# Nanobody substitutions against a B3/B4 domain protein

The target is a B3/B4 tRNA-binding domain-containing protein, or possibly one domain of it.

Target sequence: MSTLHPQFEPLTYRLAWNGDFKLTPPRPERAELTEDRKKAVRSLLRAGGYKPSGRGRPASESLVKAFQEERFPQIHPVVDFFNWLSMETGLPISVLDHDLVVGDWEFRLGQPGESYIFNPSGQELKVEGLLLLADQDGATGSPVKDAQRTKISESTRNFLVVVWGTADLPESLARAAKEIEEWAPRLHLVSLS

Starting nanobody: EVQLAESGGGLVEPGGSLRLSCAASGRFFRLLDIGWGRQAPGKQRELVATISDDGDTEYVDSVKGRFTISRDNAKNTVYLQMNSLKPEDTAVYYCNANDFSSPSFTKGSWGQGTQVTVSS

The two are predicted to dock like this:
């Protein structure tokens, strides 16, 4: 009996981009992950028995650590915006190359023995019981790490964005939706149906 | 970016031990997931051991129980203790570093390698 967390409430967006790398997204000014936000996101990840720790921690916690070490990433205007939003809301966010997604996609829990490669070096994330997004070829991303197979590159122009939200953080969800609506035009992102 | 320098390779008899070191330069060592890969002649490079920024380790089955990876954040150094070495462990061993801070866009680095030869 593997069911998604009853409070799981994702936001999903399909966004087309014109490739303007000169755009300047917002930058974080502070980085504290409150205990309430941390607990809510970790609870979301534990629903299927997954244990978030180490490299299996929520991506939002890794961003906070990077900010605290004065190494918040500045890589790509679209990714940088969503990393900023993850910091502001405490919610993990995946930014995938939609052109690399195969067929329909669904949210599900990872199966026993399931893993995926998450970086160019070939490292694997074991995802048994973890909330993830899957297409017809398997996992594409999770609140922890995006799969290498569908990861964005400098040539990506069509994004699939997942805000890994929970009804336990309704202000964070509302903030995420509001900021995406306000910033998408400024970043030359166009919503697709 | 991060620069990686391996040392500690050499020639050893079967059953012997070696300790490899990987010195990493750069201010953000504490953010890195660091590992060791190896490449035997005619084969693809494979990761054999990794250690995350907070100390979680992973090993491929062929080295479990024989190899131990560890990190010393004060020295910006990662070690691979290799015990009970076998001729099939003969390879060039490469240090590998990956940045964990961005889930959506990552770039990894590899060192120049150090030769490990286990005599047959």

The target's site includes a basic patch (Arg55, Arg57, Lys65), Arg71, hydrophobic Ile75 and Val79, and loops around Ser121 and Asp146. All structures and binding outcomes here come from computation rather than experiment.

Numbering is sequential along each chain. Each mutant is built on and compared with the working design, the best so far.

## Phenylalanine 100 to valine, lysine 107 to arginine

Q: What do these CDR3 substitutions do?

A: The predicted effect is positive, and both are kept. Phe100 rests against target Phe118 and Lys145, whereas valine only grazes the surface. Arg107 forms a salt bridge to target Glu154, where lysine has no stable partner. Either substitution could be responsible.

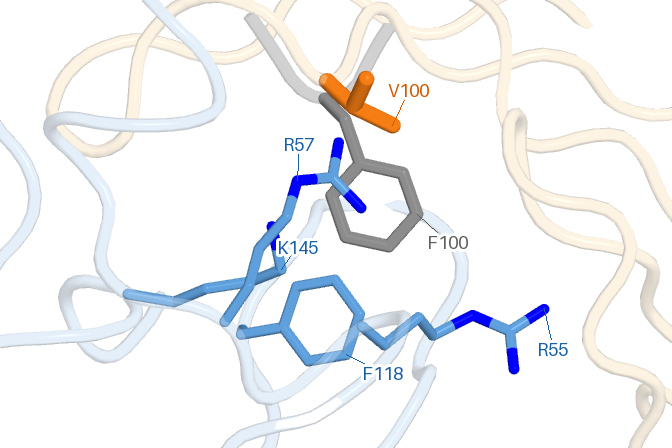
Phenylalanine 100 (gray) to valine (orange), with target Arg55, Arg57, Phe118 and Lys145 in blue. Dashes in these pictures mark polar contacts in a single prediction; a bond that most other predictions lack is treated as absent in the text.

## Leucine 31 to isoleucine, valine 100 to arginine

Q: How does a CDR1 isomer fare alongside a new CDR3 charge?

A: The pair is predicted to impair binding greatly. Leu31 contacts target Lys65, Ala66, Glu69 and Arg71; isoleucine retains only Ala66. Arg100 hydrogen-bonds to target Ser62 but approaches Arg57 and Lys65, which probably repel it.

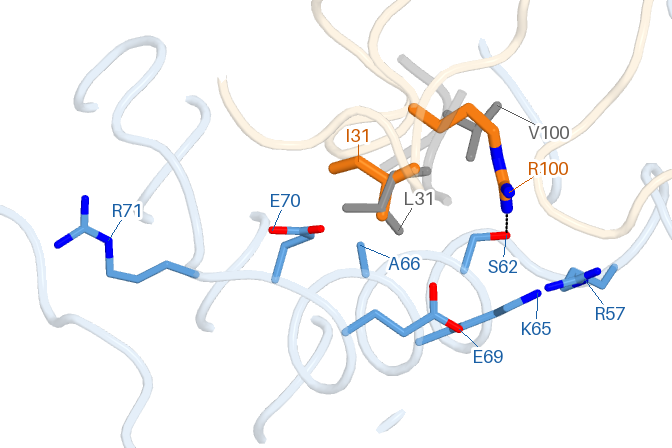
Leucine 31 to isoleucine and valine 100 to arginine, with target Arg57, Ser62, Lys65 and Ala66.

## Aspartate 54 to serine, glycine 108 to serine

Q: What about serines in CDR2 and CDR3?

A: They are predicted to be beneficial and join the working design. Ser54 gives up salt bridges to target Arg57 and Lys65. Unlike glycine, Ser108 meets target Pro120 and hydrogen-bonds to Ser121, which may outweigh that loss.

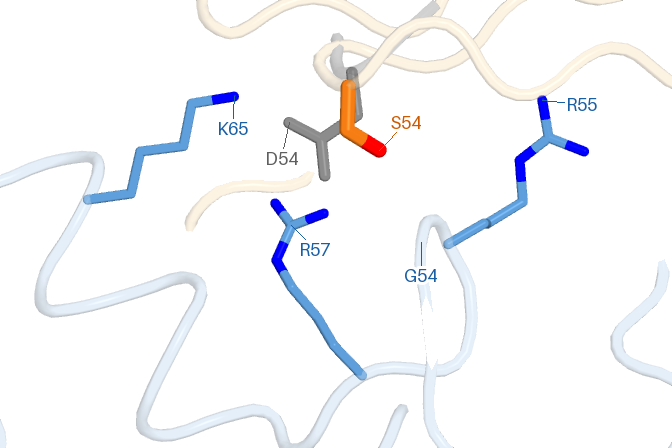
Aspartate 54 to serine, with target Gly54, Arg55, Arg57 and Lys65.

## Aspartate 53 to serine, serine 101 to glutamate

Q: What if CDR2 loses an acid and CDR3 gains one?

A: The predicted effect is strongly negative. Asp53 pairs with target Arg57 and Lys65, while neutral serine holds neither. Position 101 merely brushes the target before and after, apparently offering little compensation.

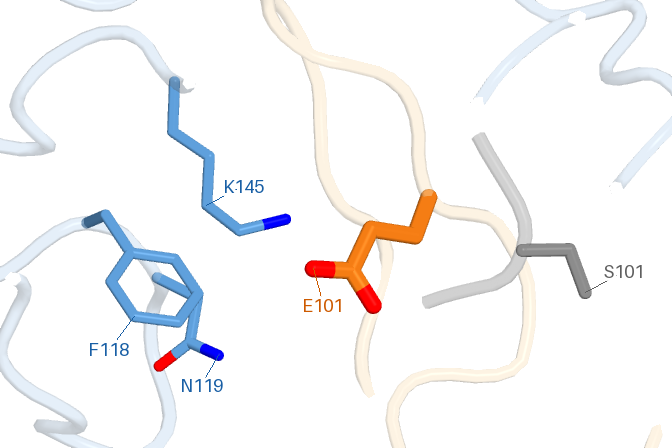
Serine 101 to glutamate, with target Phe118, Asn119 and Lys145, the old binder overlaid on the new pose.

## Asparagine 98 to leucine, serine 104 to glycine

Q: How does CDR3 respond to losing these polar groups?

A: The mutant is predicted to be highly deleterious. Asn98 hydrogen-bonds to target Ser121 and Gln123, and Ser104 to target Asp146. Neither new side chain can do this, though the mutant cannot be placed reliably enough to confirm the cause.

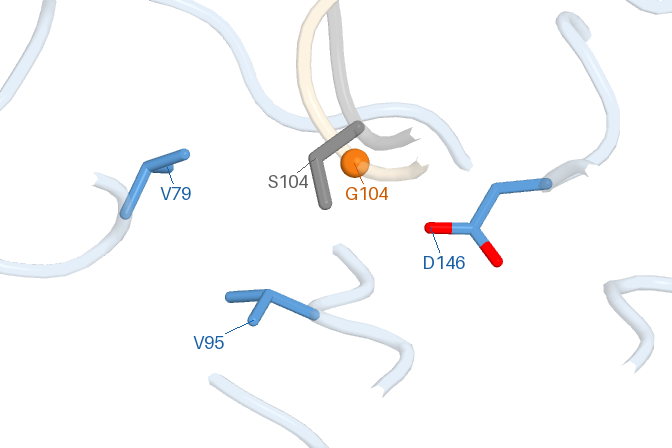
Serine 104 to glycine, with target Val79, Val95 and Asp146.

## Aspartate 56 to serine, asparagine 98 to glutamate

Q: What follows from this shift of charge between CDR2 and CDR3?

A: It is predicted to impair binding severely. Ser56 loses aspartate's hydrogen bond to the backbone of target Arg55. Glu98 still bonds to target Ser121 but no longer to Gln123; a longer, charged side chain may fit that loop poorly.

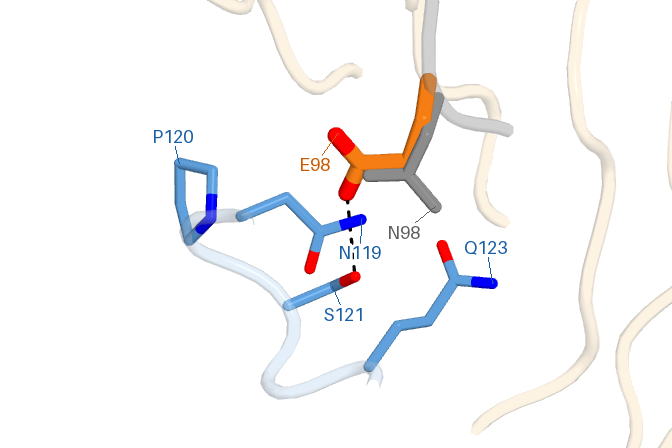
Asparagine 98 to glutamate, with target Asn119, Pro120, Ser121 and Gln123.

## Glutamate 58 to isoleucine

Q: What happens when this CDR2 acid becomes hydrophobic?

A: The substitution is predicted to be roughly neutral and is not kept. Packing against target Arg55 replaces a salt bridge to it, perhaps an even trade.

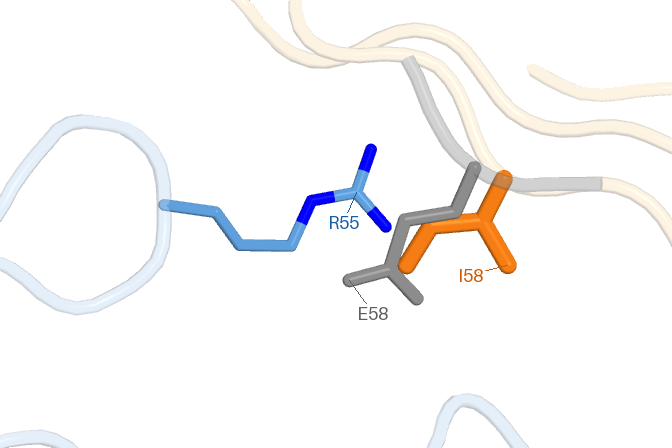
Glutamate 58 to isoleucine, with target Arg55.

## Aspartate 99 to glutamate

Q: Does lengthening this CDR3 acid matter?

A: It is predicted to improve binding and is carried forward. Either acid forms a salt bridge with target Arg71, but binder Ser102 now settles against target Pro73. The extra reach may let CDR3 sit more comfortably.

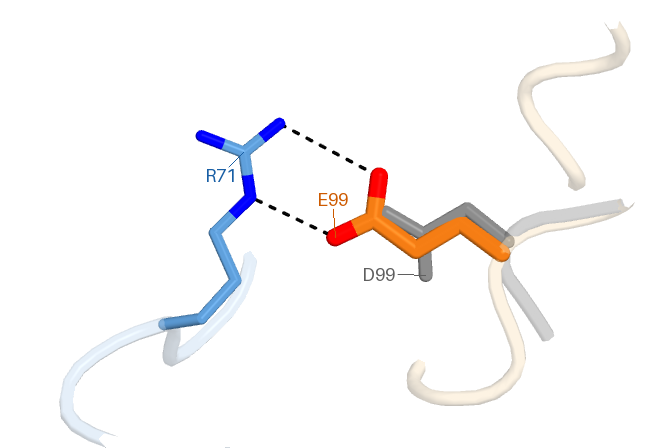
Aspartate 99 to glutamate, with target Arg71.

## Isoleucine 51 to methionine, serine 108 to arginine

Q: How do longer side chains in CDR2 and CDR3 fare?

A: Their predicted effect is strongly negative, and the mutant's placement is uncertain. Ile51 only skims target Arg55, while Ser108 lies against target Pro120, where arginine may lack room. Methionine could also disturb the nanobody's core.

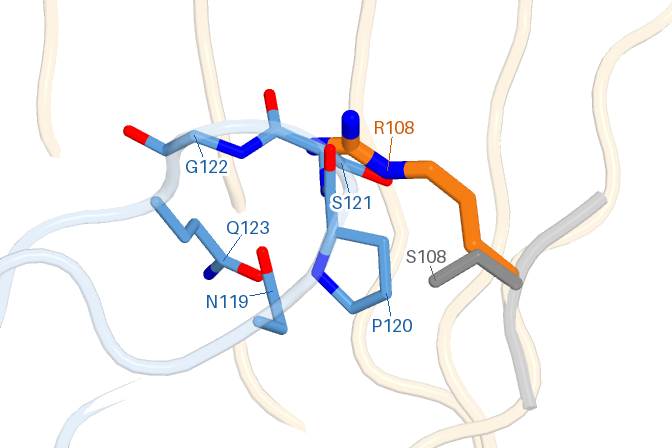
Serine 108 to arginine, overlaid on the earlier pose, with target Asn119 through Gln123.

## Phenylalanine 28 to glutamate, aspartate 53 to serine

Q: What if CDR1 gains an acid as CDR2 loses one?

A: This is predicted to be highly deleterious. Phe28 lies against target Arg71, as aromatic rings often do with arginine, and Asp53 bridges target Arg57 and Lys65. Neither replacement finds a lasting partner.

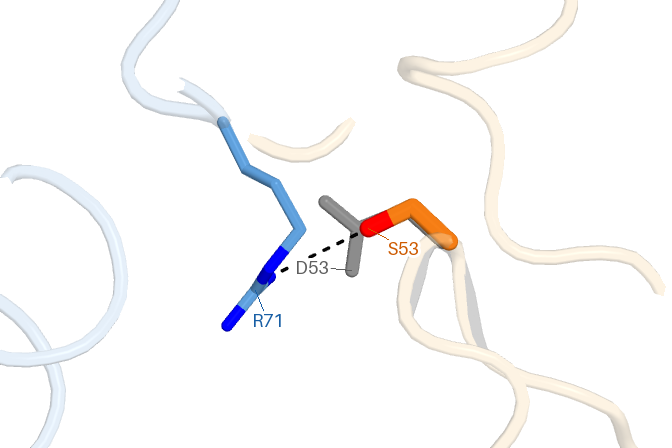
Aspartate 53 to serine, with target Arg71, the old binder overlaid on the new pose.

## Proline 103 to methionine

Q: What does a flexible side chain do at this CDR3 position?

A: It is predicted to be about neutral, so proline stays. Methionine keeps contact with target Ala59 and extends to Pro92, Ile93 and Ser94, among others. However, binder positions 103 and 104 lose their hydrogen bonds to target Asp146, possibly cancelling the gain.

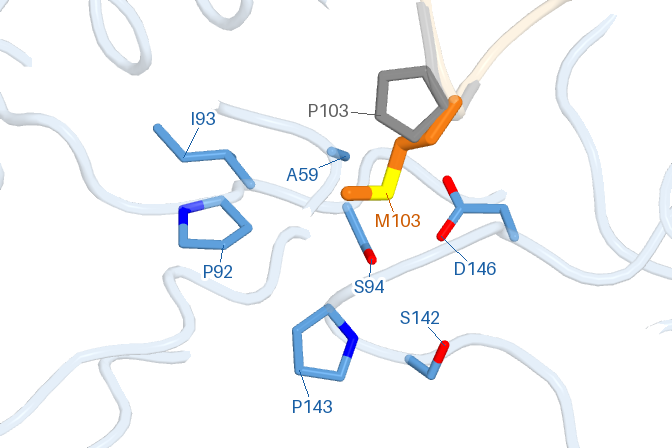
Proline 103 to methionine, with target Ala59, Pro92, Ile93, Ser94 and Asp146.

## Arginine 30 to aspartate

Q: What comes of reversing this CDR1 charge?

A: The predicted effect is sharply negative. Arg30 leans on target Glu69 and bonds through its backbone to target Lys65. Aspartate loses these contacts and puts a negative charge near that glutamate, suggesting repulsion.

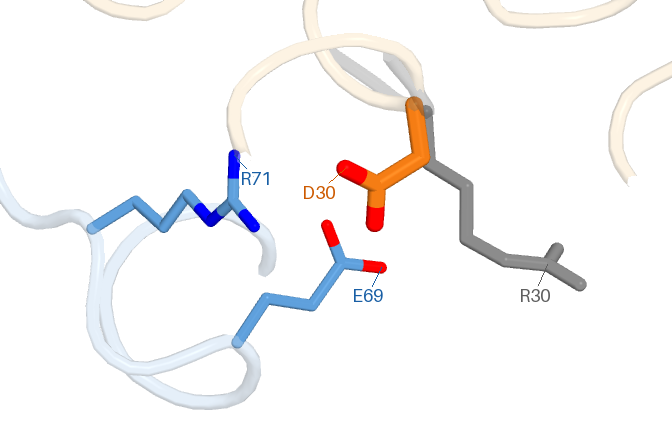
Arginine 30 to aspartate, with target Glu69 and Arg71.

## Aspartate 53 to glutamate

Q: Does lengthening this CDR2 acid matter?

A: It is predicted to impair binding greatly. Despite its matching charge, glutamate loses the salt bridges to target Arg57 and Lys65, and binder Arg30 and Leu31 also let go of that lysine. Aspartate's length appears essential here.

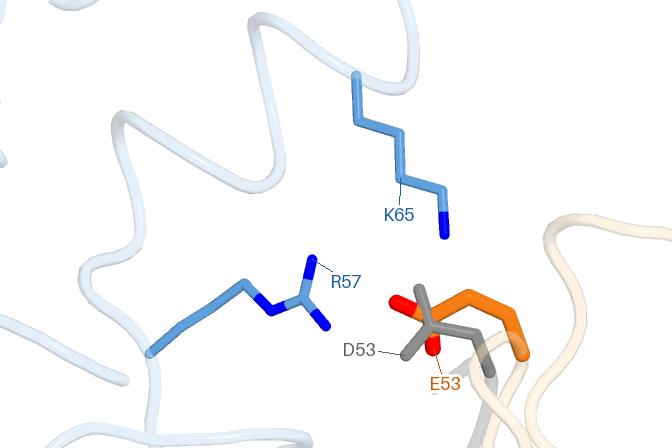
Aspartate 53 to glutamate, with target Arg57 and Lys65.

## Aspartate 56 to arginine, threonine 106 to valine

Q: What about reversing a CDR2 charge while removing a CDR3 hydroxyl?

A: The pair is predicted to be highly deleterious, with no dependable bound arrangement. Asp56 hydrogen-bonds with target Arg55, which might repel arginine. Valine mimics threonine's shape but cannot supply its hydrogen bond to target Lys151.

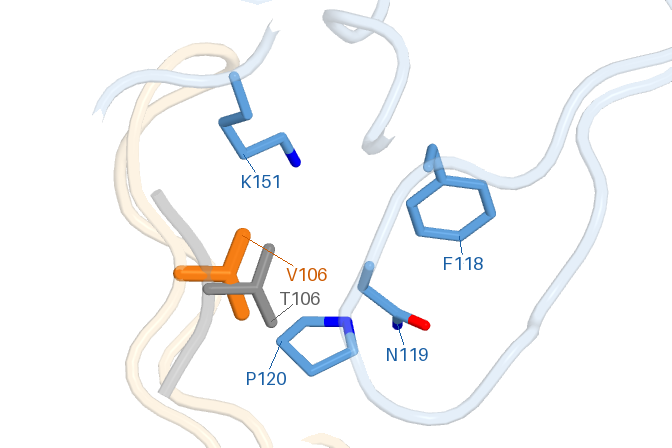
Threonine 106 to valine, with target Phe118, Asn119, Pro120 and Lys151.

## Phenylalanine 28 to glutamine, aspartate 53 to isoleucine

Q: How does a polar CDR1 residue combine with a hydrophobic one in CDR2?

A: The predicted effect is large and negative. Position 28 shifts from target Arg71 to Glu70. Ile53 makes no sustained contact, presumably because it offers the basic patch no charge.

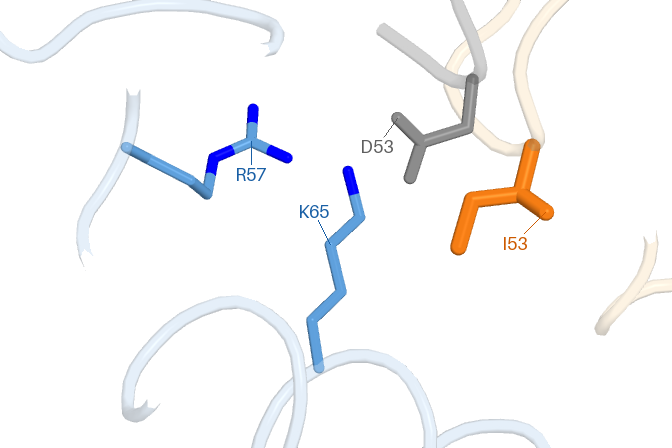
Aspartate 53 to isoleucine, with target Arg57 and Lys65.

## Glutamate 58 to asparagine, asparagine 98 to isoleucine

Q: What if CDR2 gains an amide and CDR3 loses one?

A: The mutant is predicted to impair binding severely. Asn58 drops the salt bridge to target Arg55. Ile98 trades a hydrogen bond to target Ser121 for packing against Arg55, Phe118 and Gln123. Binder Asp33 and Thr50 also lose their earlier bonds to that arginine, suggesting a wider rearrangement.

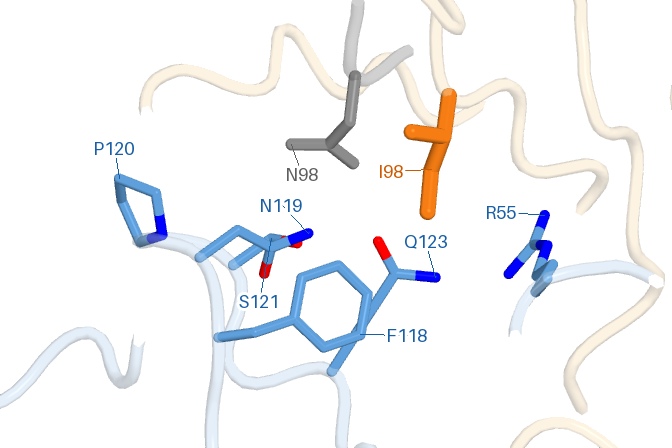
Asparagine 98 to isoleucine, with target Arg55, Phe118, Ser121 and Gln123.

## The resulting design

The best design combines phenylalanine 100 to valine, lysine 107 to arginine, aspartate 54 to serine, glycine 108 to serine and aspartate 99 to glutamate. Together they are predicted to improve binding greatly over the start, with a confidently modelled interface.

Final nanobody: EVQLAESGGGLVEPGGSLRLSCAASGRFFRLLDIGWGRQAPGKQRELVATISDSGDTEYVDSVKGRFTISRDNAKNTVYLQMNSLKPEDTAVYYCNANEVSSPSFTRSSWGQGTQVTVSS

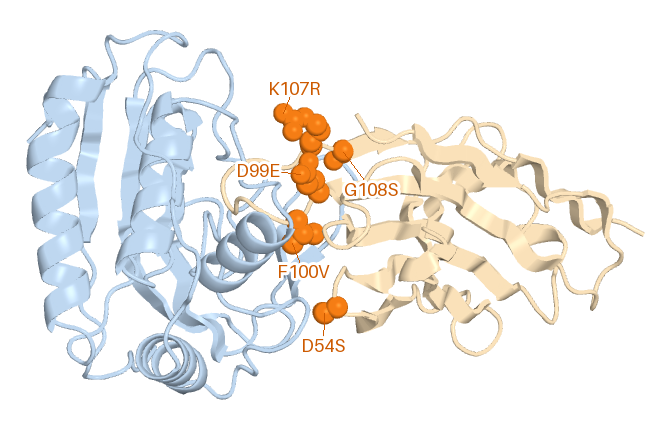
The final complex, with the target pale blue, the binder pale orange and substituted side chains as orange spheres.

The predictions favor binder acids facing the basic patch, above all a short aspartate at 53 for target Arg57 and Lys65. Binder Asp33, Asp56 and Glu58 engage target Arg55, though isoleucine serves about equally at 58. Target Arg71 is met by binder Phe28, Leu31 and Glu99, the last preferred over aspartate.

In CDR3, the favored design keeps compact polar side chains: Asn98 for target Ser121, Ser104 for target Asp146, Thr106 for target Lys151 and Ser108 for target Pro120. Hydrophobic Phe105 covers target Ile75. Arg107's role is uncertain, since it ends up near the like charge of target Arg71.

The predictions argue most clearly against replacing binder Asp53 or placing an acid at 30. From paired substitutions only, they also disfavor losing Phe28 or Asn98 and introducing arginine at 56, 100 or 108.